A lysine on one of the target's helices stands out at this site, held by the nanobody's CDR2 through both packing and a backbone hydrogen bond. The target is a prophage protein from Lactococcus lactis.

Target sequence: MNEEKFNRIKRMFLKRLADNFWYDGQWKFSHTLKKNHQLAREQRSRVTQALRRCVTSEIFPTANILKMLPDYFTAEELSDIAEARIVQEERLREEKRQHMKILGTVRSAKRQRLTNLMIEPKTEVTLPNGNAAEFISKTDGGNFIFKEIKNYTTHLLTEQEARWIVEGK

Starting nanobody: QVQLQESGGGLVQPGGSLRLSCAASGSITSNNIVGWYRQAPGKQREPVAISLSPDRLSYAEPVKGRFTISRDNAQNKVYLQMNSLKPEDTAVYYCWLVDDDRGTKSWGQGTQVTVSS

Backbone model:
Amino acid sequence: MNEEKFNRIKRMFLKRLADNFWYDGQWKFSHTLKKNHQLAREQRSRVTQALRRCVTSEIFPTANILKMLPDYFTAEELSDIAEARIVQEERLREEKRQHMKILGTVRSAKRQRLTNLMIEPKTEVTLPNGNAAEFISKTDGGNFIFKEIKNYTTHLLTEQEARWIVEGK
Amino acid sequence: QVQLQESGGGLVQPGGSLRLSCAASGSITSNNIVGWYRQAPGKQREPVAISLSPDRLSYAEPVKGRFTISRDNAQNKVYLQMNSLKPEDTAVYYCWLVDDDRGTKSWGQGTQVTVSS
Repeated sequence: MNEEKFNRIKRMFLKRLADNFWYDGQWKFSHTLKKNHQLAREQRSRVTQALRRCVTSEIFPTANILKMLPDYFTAEELSDIAEARIVQEERLREEKRQHMKILGTVRSAKRQRLTNLMIEPKTEVTLPNGNAAEFISKTDGGNFIFKEIKNYTTHLLTEQEARWIVEGK
Repeated sequence: QVQLQESGGGLVQPGGSLRLSCAASGSITSNNIVGWYRQAPGKQREPVAISLSPDRLSYAEPVKGRFTISRDNAQNKVYLQMNSLKPEDTAVYYCWLVDDDRGTKSWGQGTQVTVSS
């Protein structure tokens, strides 16, 4: 699986979660799972915690979590998510090995983080397509989730794209 | 790592039925995702049916209502029942398994299905 395909799958997955669980200005994981899927209290708590982690850390869900979700995904999308999780687990193991090298470059990483974009929750913006949108959240992967106010379309933007929209030119 | 072997392919007339079997070399658990893919000549391999658990199934749109995935965990087998077959279903069919706990995936060798008058 190449990098471009992996990132498309991640954007699709995060967008689908936002489409189905973000409304009234907040994440409604537990409420939605209770109302629409009738999960038992223990399972609902486990799935809620896992989904919250998926949107904050851009982590793909396990099979055990994925099987408890409503039919939000096509067969192709389910297959893609399952395979992308295997790729992600291997990348996380490799990143752990590279962490020892990065300790020697702590000062360089610190300079890079000084330019991080910060957006207040529920900030309203105008997207490049001219539509008004609300900022939902920033992921640990550095991407920014926005949802259009009128038609509810979800956008996953890079920091550069979000900075252009929020800070201008 | 689980090894997979498909069987049950063959030549069938349009409107006919076939049942594909996939034998696994190890245990299939409820935590495994299993499925069937197909690849027609000159096309990319595409998912046909996915079983997230015995009770959570998903189908590609062209096969909904005609194909049924099932599994028999006691016999370590996955099945694809194919009814109302059409010429466009002609492809090599592959069994597929993902083991999230071990971080592995497995493919079978494939079985040919040909739907022709």

Nothing here is measured in a lab: the structures and all effects on binding are a model's predictions. Numbering runs sequentially along each chain, without an antibody scheme. Each step mutates the parent, the best design so far.

## Step 1: positions 58, 98, 105

What do S58→V, V98→Y and K105→L do?

Result: Predicted binding is greatly reduced. In the parent, S58 hydrogen-bonds to the backbone of target A75, V98 rests on target I86, and K105 forms a salt bridge with target E83. Valine and leucine cannot supply those polar links, and tyrosine may crowd its site, but the variant cannot be placed reliably.

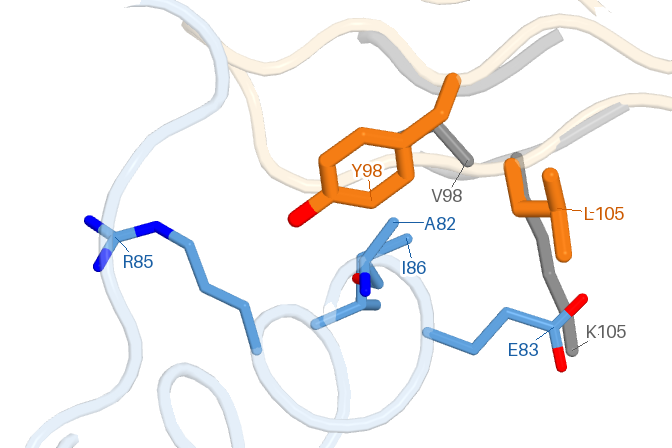
K105→L and V98→Y overlaid on the parent's pose near target A82, E83 and I86, with old side chains gray, new ones orange and target residues blue. Throughout, dashed lines are the polar contacts of just the one model drawn; only those that persist from model to model count as bonds in the text.

## Step 2: positions 33, 56, 58

How do I33→M, R56→S and S58→L fare?

Result: They sharply reduce predicted binding, leaving the pose uncertain. The parent's I33 touches target A63, while R56 pairs with target D71 and hydrogen-bonds to the target backbone at K67 and L69. Serine probably cannot reach those partners, and leucine lacks the hydroxyl of S58.

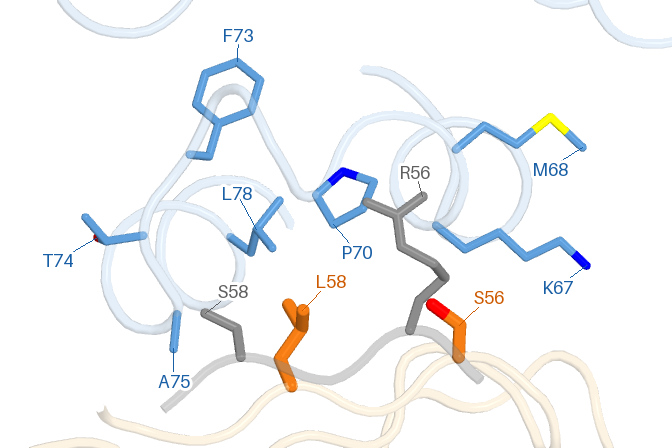
R56→S and S58→L near target K67, P70 and A75.

## Step 3: positions 53, 100, 104

What follows from S53→Y, D100→E and T104→I?

Result: Predicted binding is much reduced, with no dependable pose. Binder D100 bonds to the backbone of target A63 and pairs with target R85, a spacing that longer glutamate may upset. Binder S53 and T104 only graze the target.

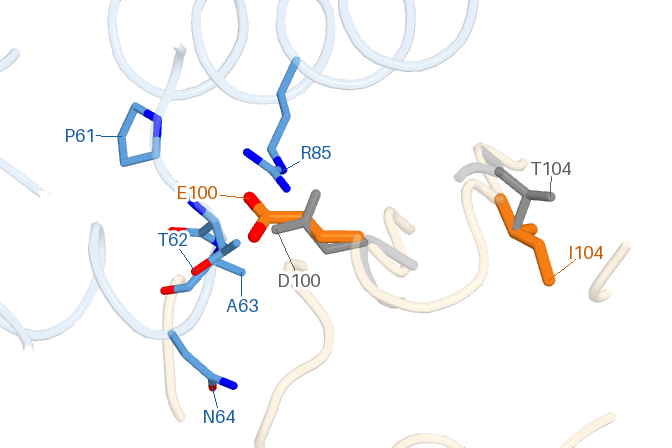
D100→E and T104→I overlaid on the parent's pose, with target T62, A63 and R85.

## Step 4: positions 30, 31

What happens with S30→D and N31→Q?

Result: The pair reduces predicted binding. Binder S30 brushes target K67, and binder N31 hydrogen-bonds to target N64. Glutamine extends the amide and may misalign that bond, though the new geometry is unresolved.

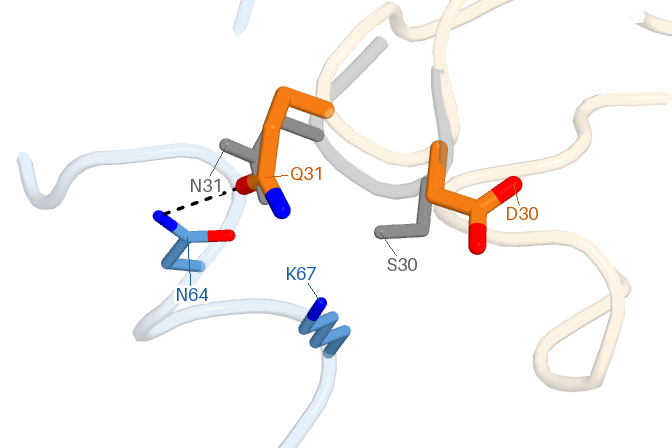
N31→Q and S30→D beside target N64 and K67.

## Step 5: positions 30, 56, 100

How does the parent respond to S30→F, R56→Q and D100→N?

Result: Predicted binding is strongly reduced. The neutral amides give up salt bridges to target D71 and R85, and a bulky ring arrives at the rim. Without a trustworthy pose, the cause stays open.

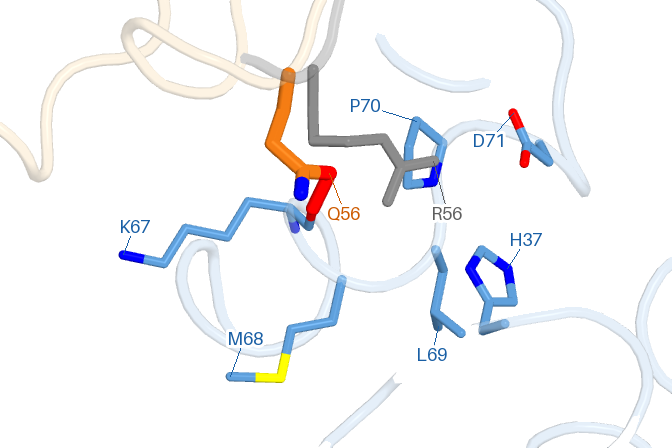
R56→Q near target K67, L69 and D71.

## Step 6: positions 31, 104, 105

What about N31→H, T104→L and K105→L?

Result: A large reduction in predicted binding follows, and no clear pose emerges. Leucine cannot replace lysine's salt bridge to target E83, and histidine may meet target N64 less well than asparagine does.

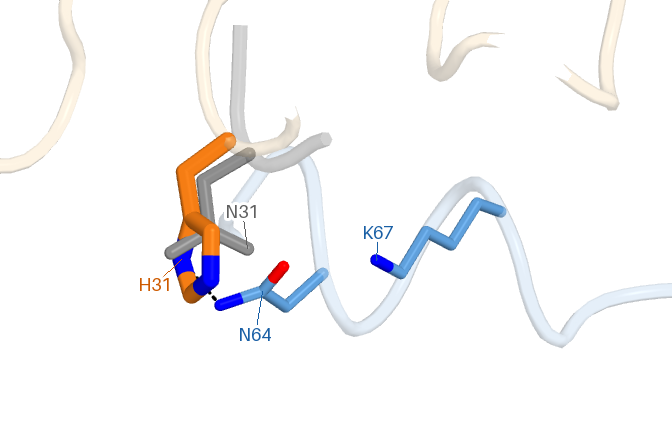
N31→H beside target N64 and K67.

## Step 7: positions 31, 50, 59

Where do N31→R, I50→S and Y59→I lead?

Result: Predicted binding is heavily reduced. Binder I50 lies against target A75, which binder Y59 just skims. Serine may forfeit that nonpolar contact, and target K67 may repel the new arginine, although the variant's placement is unknown.

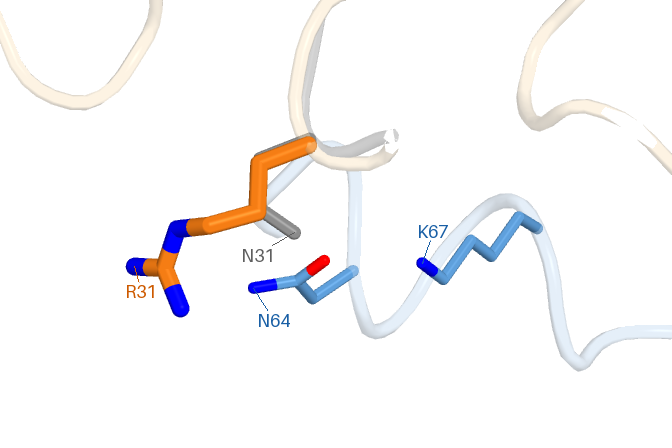
N31→R overlaid on the parent's pose beside target N64 and K67.

## Step 8: positions 31, 52, 103

What is the effect of N31→D, L52→A and G103→K?

Result: Together they greatly reduce predicted binding, with no settled pose. Binder L52 nestles among target L66, K67 and L78, where alanine would probably leave a gap. The bond to target N64 may also suffer, while binder G103 has little contact to lose.

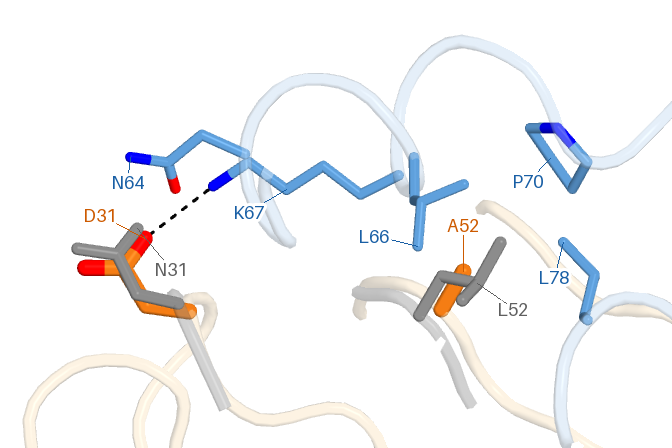
L52→A and N31→D with target N64, L66, K67 and L78.

## Step 9: positions 53, 56, 58

How do S53→T, R56→L and S58→N compare with the parent?

Result: Predicted binding is sharply reduced. Leucine lacks arginine's polar links, and asparagine may fit poorly against target A75, but the pose is too uncertain to tell.

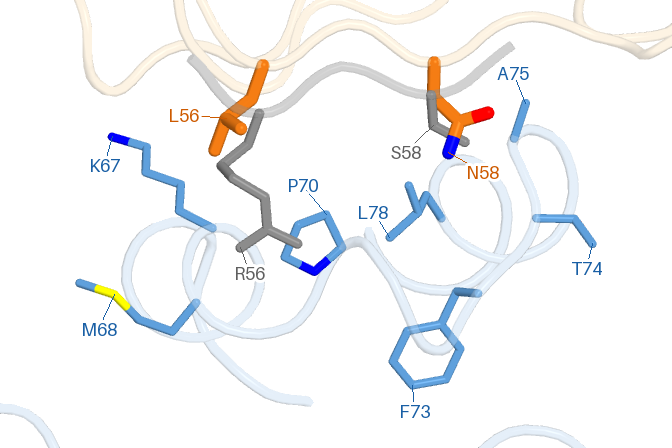
S58→N and R56→L near target K67, P70 and A75.

## Step 10: positions 56, 103

What do R56→V and G103→R do?

Result: Predicted binding is greatly improved, and this design becomes the parent. Binder V56 trades arginine's polar links for nonpolar contact with target P70. Where glycine hardly reaches target I86, binder R103 lies along target E89 and R93. The added contact may outweigh the like charge of R93, though neither mutation is tested alone.

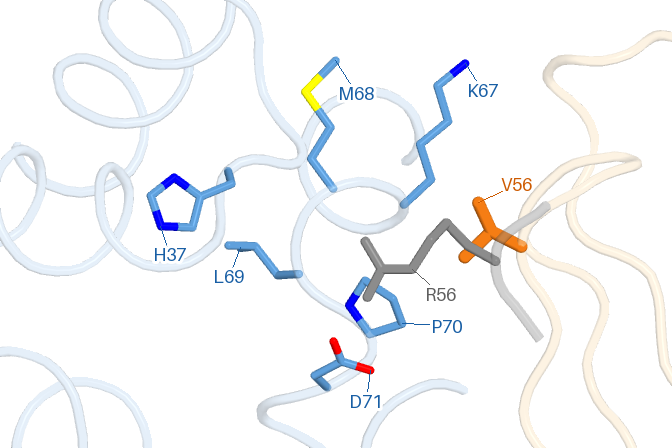
R56→V near target K67, P70 and D71.

## Step 11: positions 59, 98, 105

What comes of Y59→F, V98→I and K105→S?

Result: They improve predicted binding, and all carry forward. Binder I98 keeps target I86 and adds target A82, which binder W96 now touches too, suggesting a better-filled nonpolar patch. Binder S105 replaces the salt bridge to target E83 with a hydrogen bond. Position 59 stays peripheral.

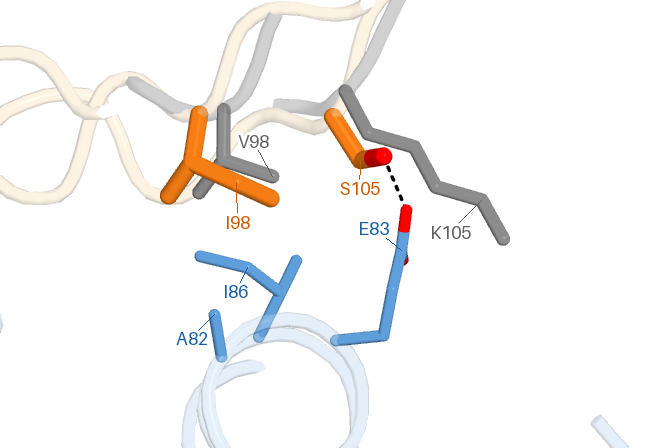
V98→I and K105→S with target A82, E83 and I86.

## Step 12: positions 52, 99, 105

How do L52→I, D99→N and S105→D fare?

Result: Predicted binding is much reduced, and the pose becomes unreliable. Aspartate may repel target E83, serine's partner, while isoleucine's earlier branch may spoil leucine's fit against target L66, K67, P70 and L78. Binder D99 only grazes target I86.

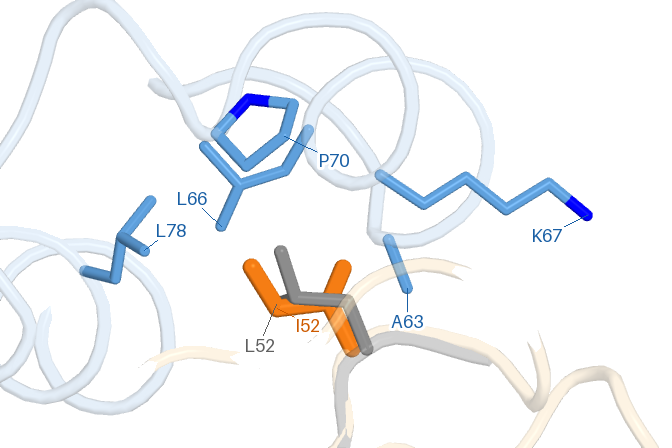
L52→I overlaid on the parent's pose among target L66, K67, P70 and L78.

## Step 13: positions 33, 59, 100

What happens with I33→F, F59→Y and D100→N?

Result: Improved predicted binding makes this the new parent. Binder F33 reaches beyond target A63 to L66, K67 and A82, so its ring plausibly fills spare room. Binder N100 hydrogen-bonds to target R85, giving up the salt bridge and the bond to A63's backbone. Binder Y59 remains marginal. Elsewhere, binder S30 and S53 engage target K67 and binder R103 gains target E90, while binder L52 loses target L78.

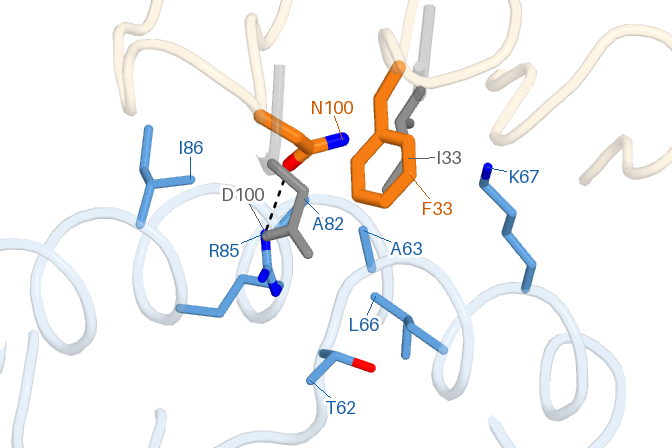
D100→N and I33→F with target A63, L66, K67, A82 and R85.

## Step 14: positions 52, 100, 103

What follows from L52→I, N100→D and R103→K?

Result: Predicted binding is strongly reduced. Binder R103 spans target I86, E89, E90 and R93, with a salt bridge to E90. Lysine keeps only E89 and sits near the positive target R85. Binder I52 swaps target L66 for L78, and binder F33 loses target K67. These losses apparently outweigh aspartate's restored bonds to target A63 and R85.

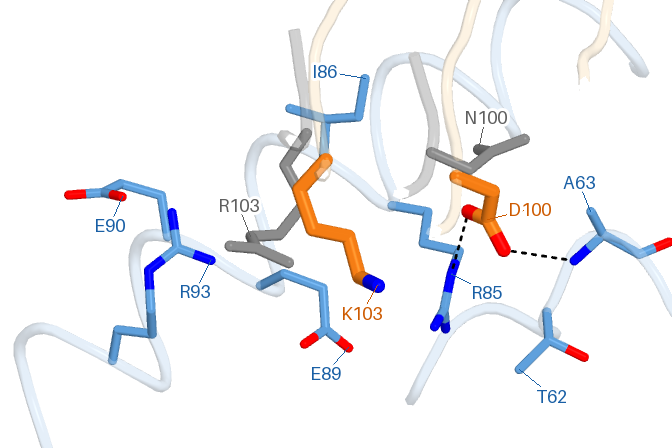
R103→K and N100→D with target A63, R85, E89 and E90.

## Step 15: positions 59, 98, 103

Where do Y59→M, I98→V and R103→S lead?

Result: The set reduces predicted binding. Binder V98 keeps target I86 but loses A82 and E83, binder S103 offers only a hydrogen bond to target R93, and position 59 stays peripheral. Binder Y37 and I50 release target S79 as CDR2 gains contacts at target A75 and L78. The shorter CDR3 side chains probably cover the helix less well.

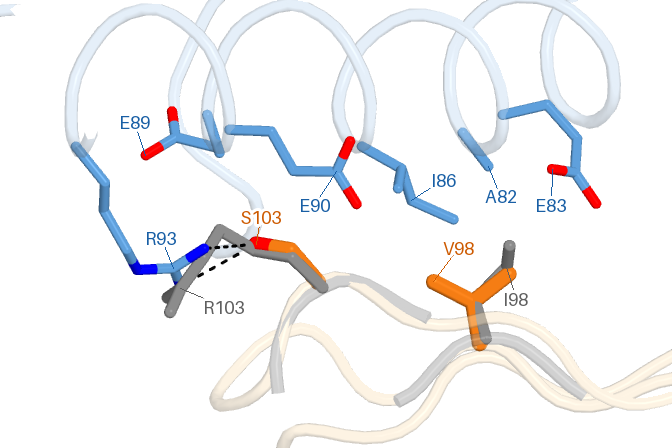
R103→S and I98→V with target A82, I86, E90 and R93.

## Step 16: positions 98, 100

What do I98→P and N100→D do?

Result: Predicted binding is greatly reduced, with no credible pose. Binder I98 covers target A82, E83 and I86. Proline may lose that packing and distort CDR3, though its effect cannot be separated from aspartate's.

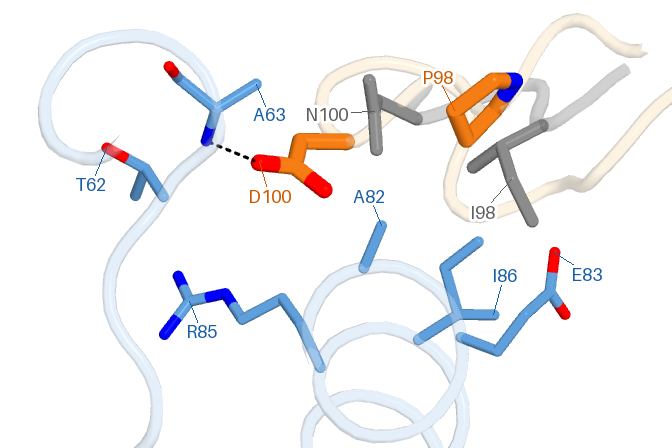
N100→D and I98→P with target A63, A82, R85 and I86.

## The final design

The best design comes from step 13, with predicted binding greatly improved over the start and a confidently modelled interface. It carries I33→F, R56→V, V98→I, D100→N, G103→R and K105→S.

Final sequence: QVQLQESGGGLVQPGGSLRLSCAASGSITSNNFVGWYRQAPGKQREPVAISLSPDVLSYAEPVKGRFTISRDNAQNKVYLQMNSLKPEDTAVYYCWLIDNDRRTSSWGQGTQVTVSS

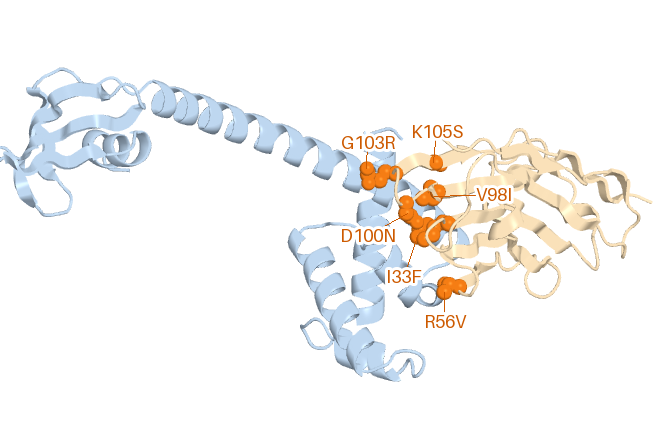
The final complex, with the target pale blue, the binder pale orange and side chains that differ from the start as orange spheres.

## What this target wants

The predictions favor nonpolar cover for the target's helices: an aromatic ring at binder 33 over target A63, L66, K67 and A82, leucine at 52 against L66 and K67, valine at 56 on P70, and isoleucine at 98 over A82 and I86. Binder Y37, P47, I50, S58 and W96 hold the target stretch from A75 to E83.

Along the charged edge, they favor asparagine at binder 100 for target R85, a long arginine at 103 for target E89 and E90, and a small hydrogen-bonding serine at 105 for target E83. More salt bridges need not mean better predicted binding, since the starting ones are all given up.

They disfavor designs that replace binder N31, L52 or S58, shrink I50 or R103, put tyrosine or proline at 98, or put leucine or aspartate at 105. Every mutation comes with others, so each preference is an inference from combinations.